# Point mutations in a minibinder against DnaK

The target was a bacterial sequence annotated as the molecular chaperone DnaK, possibly a single domain. Its site was mostly helical and rich in charged side chains, with leucines, histidines and an alanine among them.

Target sequence: MCDFMTEDQLAFYKGQIERQIVELEERLNSQASQAIATDTNEMADEIDRASIEEARRLELNRIEHDKLHLRKLRGALKRISEGDFGYCESCGDEISLKRLHARPESRFCVECQSTKEFNDTHVFRRVA

The starting design was a helical minibinder of 86 residues: SEFFDYVIEFMKVLDKRFPDLNRLVRLLLEKRGIEETEETNEEAWDIIQNRAYDILIDHEEKYIKKSPEEAFRIIYAMLRRAIERQ

Modelled complex:
Amino acid sequence: MCDFMTEDQLAFYKGQIERQIVELEERLNSQASQAIATDTNEMADEIDRASIEEARRLELNRIEHDKLHLRKLRGALKRISEGDFGYCESCGDEISLKRLHARPESRFCVECQSTKEFNDTHVFRRVA
Amino acid sequence: SEFFDYVIEFMKVLDKRFPDLNRLVRLLLEKRGIEETEETNEEAWDIIQNRAYDILIDHEEKYIKKSPEEAFRIIYAMLRRAIERQ
């Protein structure tokens, strides 16, 4: 009779997603300004230069990770508007509320997510 | 506080510890012999982050008694060992 997700629960997740989007957009704007302004010429030896390169590589990886996360959050907002939020895209089962609370951008239930990871050569057995 | 508030604080720890998590992502790709691209990087991040949260959620009673930083150190060590066994 009642849907898995009430209107109040959807409003809660929408608010959390919107808050995270704002925070990510602000961080990405700050990261872009920081990357443009960065100059490390004052560190002159080759060991320092290698460390600087690794730090720059890490900064770029953070920016790309944040951009991907932002896309996933926007996808979650779209799923809320279309009535698809909270259902596994692979099997159609409900995604647990604990999982959605931690990661509202989740598209798969724990079983489907674990099956994908299991087929990916047993990297992480479940630890109890 | 409630476990959901704890998860939010744990998320902040993951953000702060991005360099450590990025190192795990690269190690996973290296152990799999997978070239790092935008797509494979995203997939590796999903594997690592989903597993970290699943460990936390599945063992709520254990971790709620510890600081989020301590939980991170434990879960990180578990993930690293799992990757290195490849």
């Amino acid at each position: 009779m009642c849907d898995f997700m009430t209107e109040d629960q959807l409003a809660f997740y929408k608010g959390q997603i919107e808050r995270q989007i704002v925070e990510l957009e602000e961080r990405l704007n700050s990261q872009a300004s920081q990357a443009i302004a960065t100059d490390t010429n004052e560190m002159a030896d080759e060991i320092d230069r290698a460390s600087i390169e690794e730090a720059r590589r890490l900064e770029l990886n953070r920016i790309e990770h944040d951009k991907l996360h932002l896309r996933k959050l926007r996808g979650a907002l779209k799923r809320i508007s279309e009535g698809d939020f909270g259902y596994c895209e692979s099997c159609g089962d409900e995604i647990s509320l604990k999982r959605l609370h931690a990661r509202p951008e989740s598209r798969f239930c724990v079983e489907c997510q674990s099956t994908k990871e299991f087929n990916d050569t047993h990297v992480f057995r479940r630890v109890a | 506080s409630e476990f959901f508030d704890y998860v939010i604080e744990f998320m902040k720890v993951l953000d702060k510890r991005f360099p450590d998590l990025n190192r795990l992502v690269r190690l996973l790709l290296e152990k799999r012999g997978i070239e790092e691209t935008e797509e494979t990087n995203e997939e590796a991040w999903d594997i690592i982050q989903n597993r970290a949260y699943d460990i936390l959620i599945d063992h709520e009673e254990k971790y709620i008694k510890k600081s989020p930083e301590e939980a991170f150190r434990i879960i990180y060590a578990m993930l690293r060992r799992a990757i290195e066994r490849q």

All structures and effects on binding were a model's predictions, plausible but unmeasured. Each mutant was built on the best design so far, called the template, and compared with it.

## Trp45Ser

Predicted affinity class for Trp45Ser: severely compromised. In the binder's second helix, Trp45 had rested against target His65. With serine there, the binder could not be placed reliably on the target. The large ring probably supplied a supporting surface that a small polar side chain could not replace.

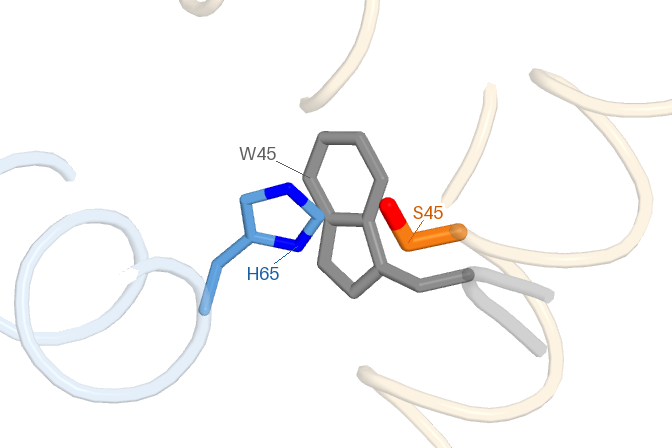
Trp45Ser beside target His65, with the old side chain in gray, the new one in orange and the target in blue. Dashes in these pictures mark polar contacts in a single prediction; the text counts only contacts that most of the models share.

## Val7Ile

The Val7Ile mutant was predicted to bind more avidly than the template. Valine, in the first helix, had touched target Ala102, and isoleucine reached His101 as well. Its extra carbon probably filled spare room against that target helix. Elsewhere, binder Phe3 met target Lys98, and binder Asp46 gained a salt bridge to target Arg103. This mutant became the template.

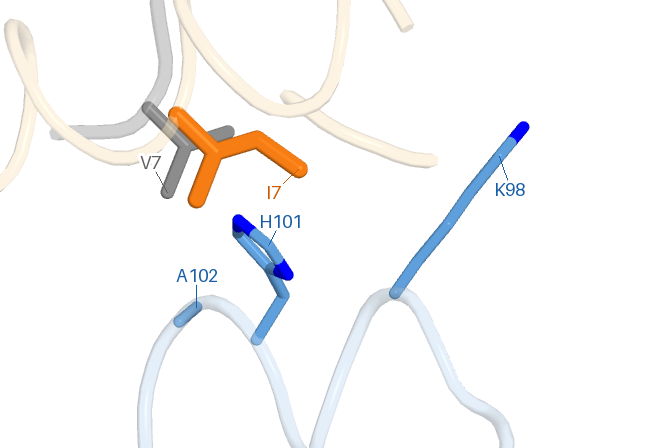
Val7Ile with target Lys98, His101 and Ala102.

## Phe3Val

What Phe3Val produced in the model was essentially unaltered binding. The phenyl ring, near the start of the first helix, had lain against target Lys98, which valine only grazed. Binder Phe4 picked up target Leu97, so the ring's contact was perhaps either minor or compensated. The template kept Phe3.

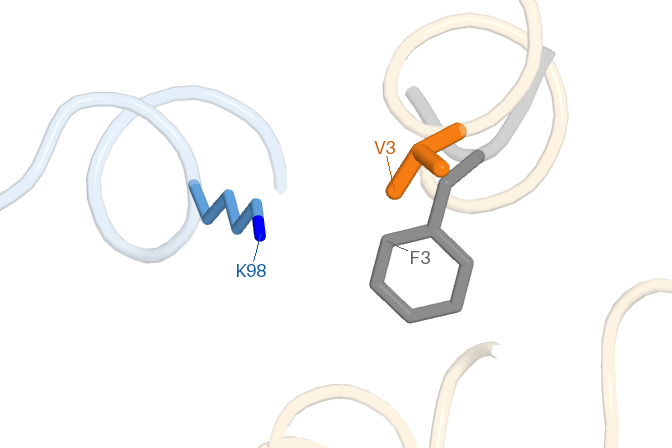
Phe3Val with target Lys98.

## Asp15Met

Versus the template, Asp15Met was predicted to bind far worse. Asp15, in the first helix, had formed salt bridges with target Arg27 and Arg62. Methionine lay against target Leu24 and Arg27 and had backbone hydrogen bonds with both arginines, but offered them no charge. Losing the ion pairs apparently outweighed both the new packing and any relief of repulsion from nearby target Asp66.

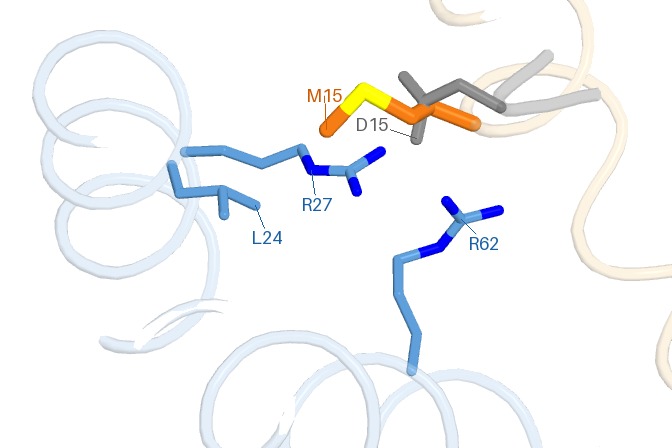
Asp15Met with target Leu24, Arg27 and Arg62.

## Phe18Leu

The Phe18Leu mutant was expected to bind much less tightly than the template. From the first helix, Phe18 had nestled among target Leu58, Asn61, Arg62 and His65. The leucine version yielded no dependable model of the complex. Because leucine is also hydrophobic, the result suggested a need for the ring's size or flat shape.

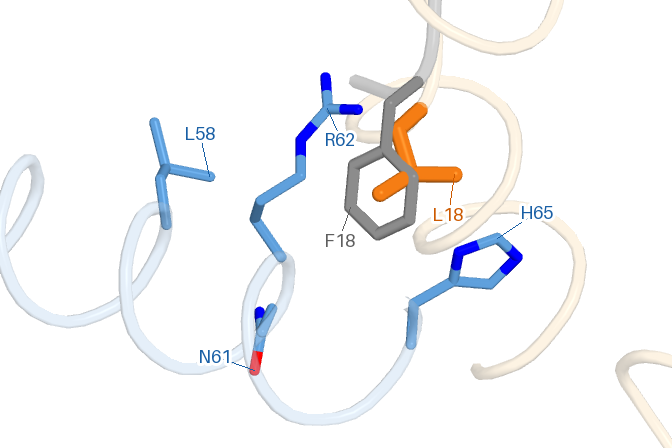
Phe18Leu with target Leu58, Asn61, Arg62 and His65.

## Pro19Asp

Computed affinity class for Pro19Asp: compromised. Pro19, in the first helix, had sat against target Leu58. Aspartate hardly reached that leucine, and binder Phe18 and Asn22 lost contact with it too. A carboxylate, which prefers water, was probably a poor cover for this nonpolar patch.

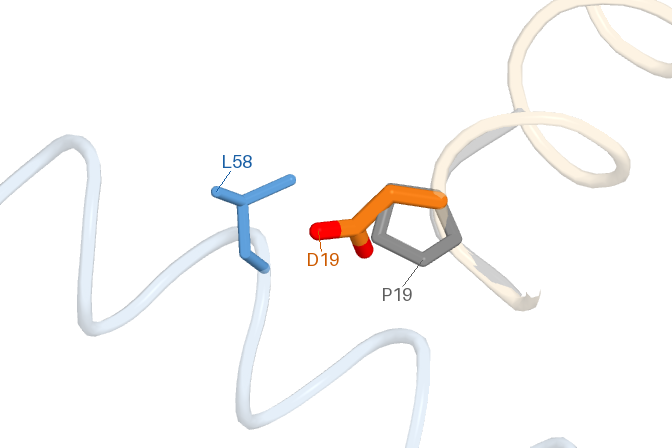
Pro19Asp with target Leu58.

## Asn41Arg

In the model, Asn41Arg was likely to bind more avidly than the template. Asn41, in the second helix, had made no lasting contact with the target. The longer, positive arginine formed a salt bridge with target Glu64, and may also have eased that residue's repulsion from binder Glu38. Among other changes, binder Asn22 gained a hydrogen bond to target Asn61. Arg41 joined Ile7 in the template.

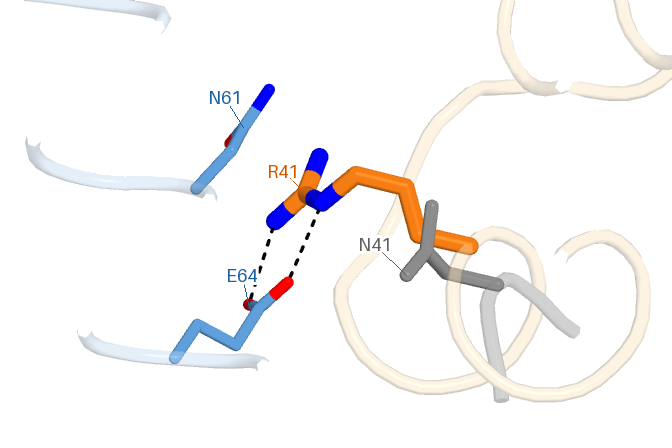
Asn41Arg with target Asn61 and Glu64.

## Trp45Tyr

What Trp45Tyr produced was about the same predicted binding. Tyrosine leaned on target His65 as tryptophan had, although binder Asp54 lost its salt bridge to target Arg99. Set beside the serine result, this suggested that a smaller aromatic ring still gave the histidine enough surface. The template kept Trp45.

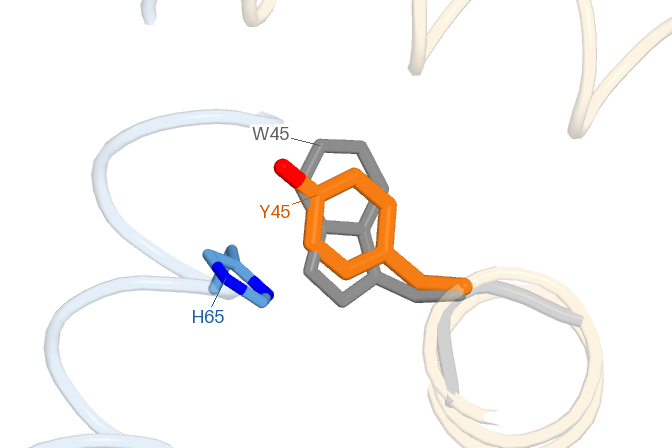
Trp45Tyr with target His65.

## Asn22Met

Versus the template, Asn22Met bound about equally well in the model. At this first-helix position, methionine kept the contact with target Leu58 but gave up the hydrogen bond to Asn61, and binder Phe18 and Pro19 slipped off Leu58. A new hydrogen bond from binder Arg26 to target Asn61 may have offset the losses. The mutation was not kept.

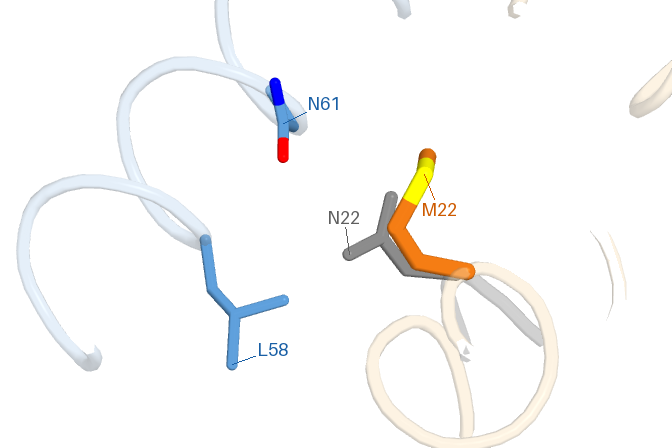
Asn22Met with target Leu58 and Asn61.

## Asp15Phe

The Asp15Phe mutant was expected to bind far less tightly than the template. The ring touched target Arg27, but the salt bridges to Arg27 and Arg62 disappeared, along with the backbone hydrogen bond to Arg62. As with methionine, nonpolar bulk seemed a poor substitute for a negative charge between these arginines.

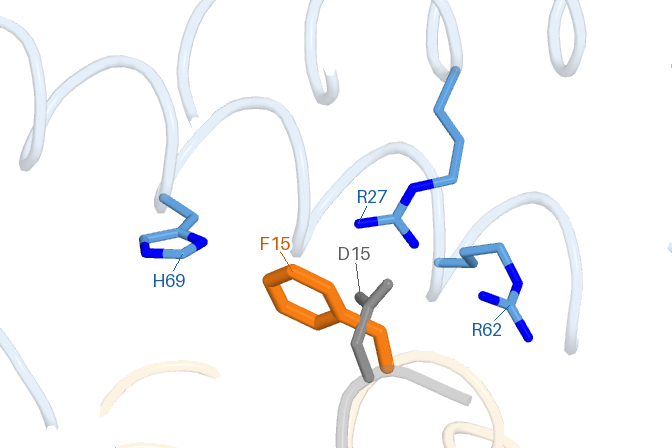
Asp15Phe with target Arg27, Arg62 and His69.

## Trp45Ile

Predicted affinity class for Trp45Ile: compromised. Isoleucine still touched target His65, and binder Arg41 even gained a hydrogen bond to target Asn61, so the contacts alone did not explain the drop. Across this position, aromatic rings fared best and serine worst, suggesting that a branched aliphatic chain only partly replaced a flat face against the histidine.

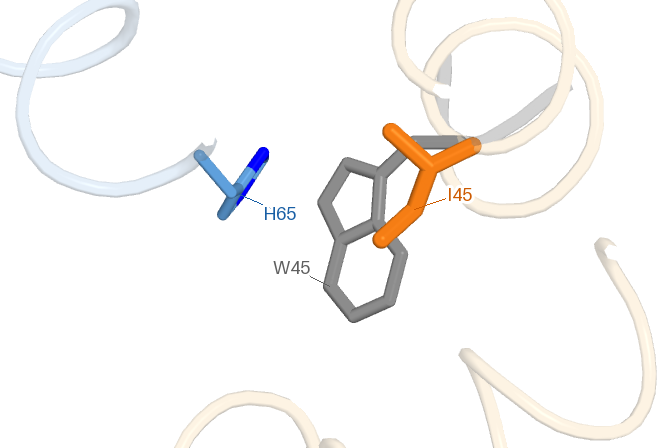
Trp45Ile with target His65.

## Glu60Val

The Glu60Val mutant was predicted to bind less avidly than the template. Glu60 had reached from the third helix to form a salt bridge with target Lys98, whereas valine found no stable partner. Binder Phe4 and Ile7 also lost Lys98, and Phe4 shifted toward target Phe12 and Gln16. The glutamate may have held the lysine where those nonpolar residues could meet it.

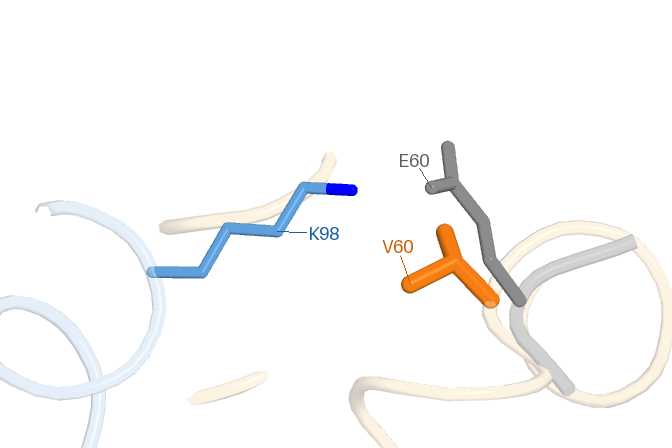
Glu60Val with target Lys98.

## Arg26Trp

What Arg26Trp produced was little change in computed binding. Arg26, in the first helix, had paired with target Glu54 while sitting near the like charge of target Arg57. Tryptophan made no persistent contact. Removing an attraction and a repulsion together may have roughly cancelled out. The template kept Arg26.

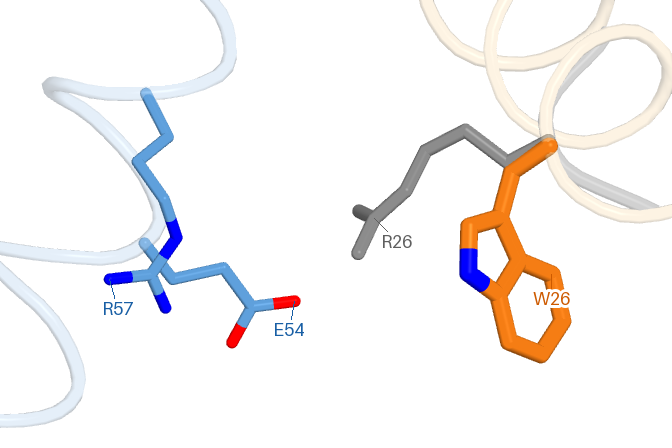
Arg26Trp with target Glu54 and Arg57.

## Glu43Trp

Versus the template, Glu43Trp was predicted to bind about equally well. Glu43, in the second helix, had touched Thr121 and hydrogen-bonded to His122 in a target loop. Tryptophan instead spread over target Asp120, Thr121 and Phe124 and hydrogen-bonded to the backbone of Glu117. This looked like an even trade, and the mutation was not kept.

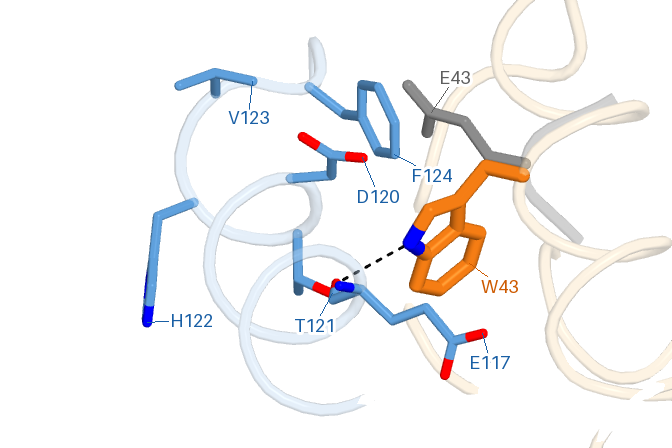
Glu43Trp with target Glu117, Asp120, Thr121, His122, Val123 and Phe124.

## Phe18Thr

The Phe18Thr mutant was expected to bind much less tightly than the template. Where phenylalanine had engaged target Leu58, Asn61, Arg62 and His65, threonine merely brushed Arg62 and His65. Binder Asp15 also lost its salt bridge to target Arg62. Together with the leucine result, this suggested that the ring both filled the site and steadied the neighboring ion pair.

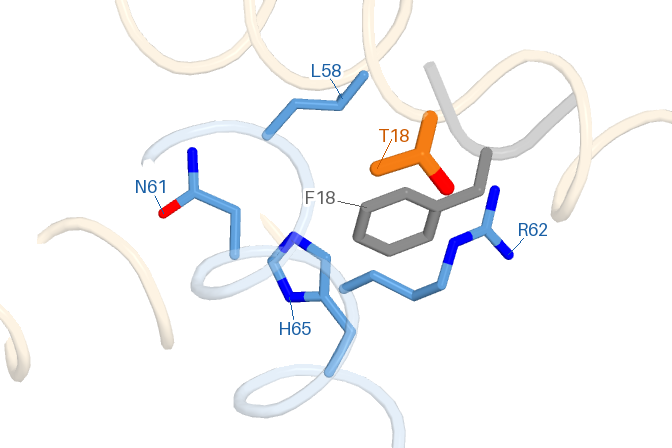
Phe18Thr with target Leu58, Asn61, Arg62 and His65.

## Glu60Arg

Modelled affinity class for Glu60Arg: severely compromised. Arginine still touched target Lys98, but the salt bridge gave way to adjacent positive charges, and binder Ile7 lost target Lys98 and His101. The penalty exceeded that of valine, consistent with repulsion being added to a lost attraction.

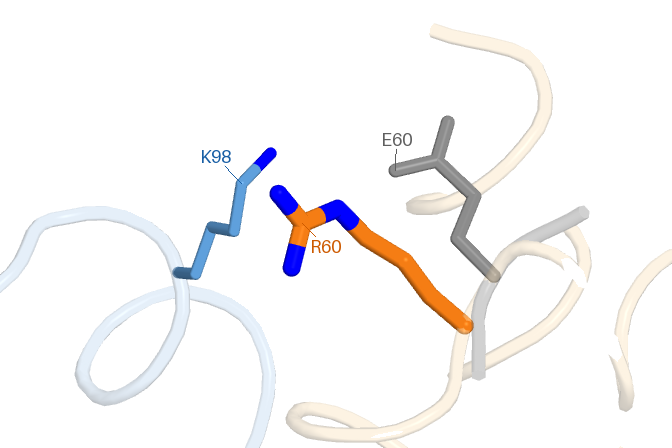
Glu60Arg with target Lys98.

## Asp46Pro

The Asp46Pro mutant was computed to bind less avidly than the template. Asp46, in the second helix, had formed salt bridges with target Lys72 and Arg103. Proline only skimmed target Arg103 and Glu117, and binder Glu42 lost its own bridge to Lys72. The missing charge was a likely cause, though proline, lacking a backbone amide hydrogen, may also have strained the helix.

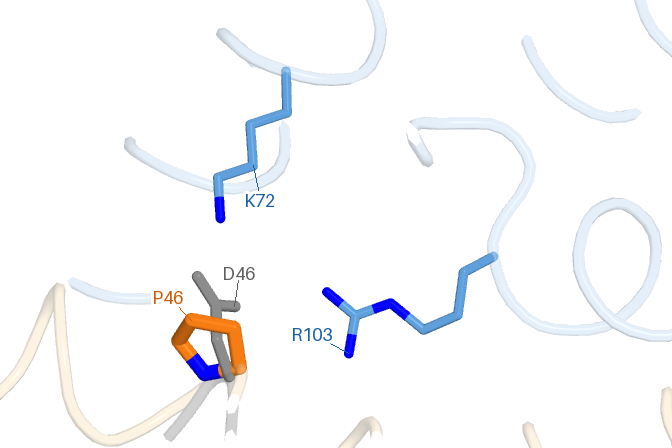
Asp46Pro with target Lys72 and Arg103.

## Tyr53Ile

What Tyr53Ile produced was tighter predicted binding. Both side chains lay against target Ala102 and Arg103 from the second helix, so their own contacts did not explain the gain. Binder Met11 switched from target Gln20 to Ala102, hinting that the more compact isoleucine allowed closer packing around the alanine. The mutation was carried forward.

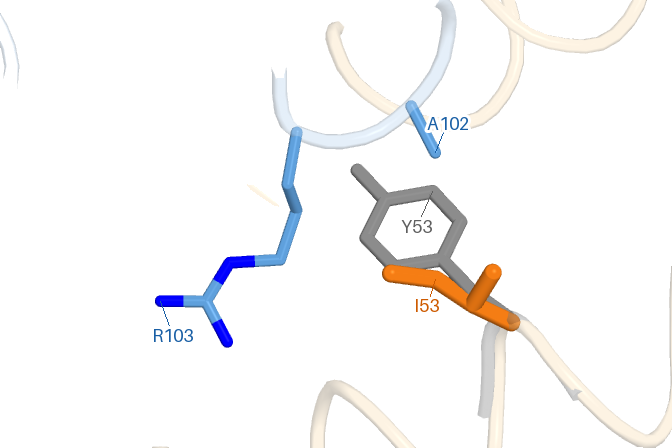
Tyr53Ile with target Ala102 and Arg103.

## The final design

The best design combined Val7Ile, Asn41Arg and Tyr53Ile. It was predicted to bind far better than the starting design, with a confidently modelled interface.

Final sequence: SEFFDYIIEFMKVLDKRFPDLNRLVRLLLEKRGIEETEETREEAWDIIQNRAIDILIDHEEKYIKKSPEEAFRIIYAMLRRAIERQ

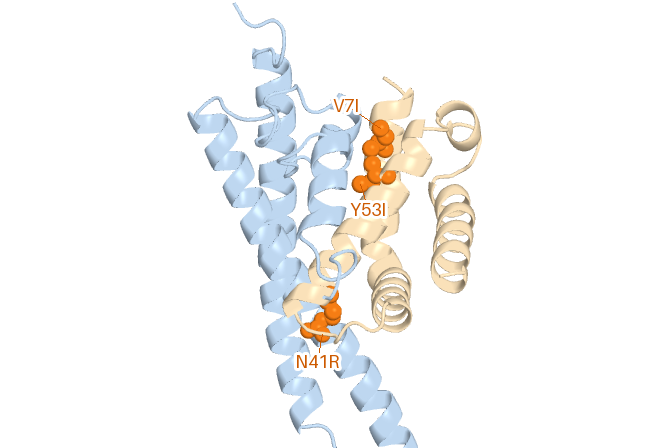
The final complex, with the target in pale blue, the binder in pale orange and the side chains of Ile7, Arg41 and Ile53 as orange spheres.

## What this target wants from a binder

The predictions favored aromatic rings against the target helix running from Leu58 to His65: phenylalanine at binder position 18, and tryptophan or tyrosine at 45. Around target Ala102, they favored isoleucine at binder positions 7 and 53.

They also favored matched charges: binder Asp15 with target Arg27 and Arg62, binder Asp46 with target Lys72 and Arg103, binder Glu60 with target Lys98, and binder Arg41 with target Glu64. Binder positions 3, 22, 26 and 43 seemed more forgiving, although each was tested with only one replacement.

On the binder, the predictions argued against nonaromatic residues at 18 or 45, nonpolar replacements for the acids at 15 or 60, proline at 46, an acid at 19 beside target Leu58, and a positive charge at 60 facing target Lys98.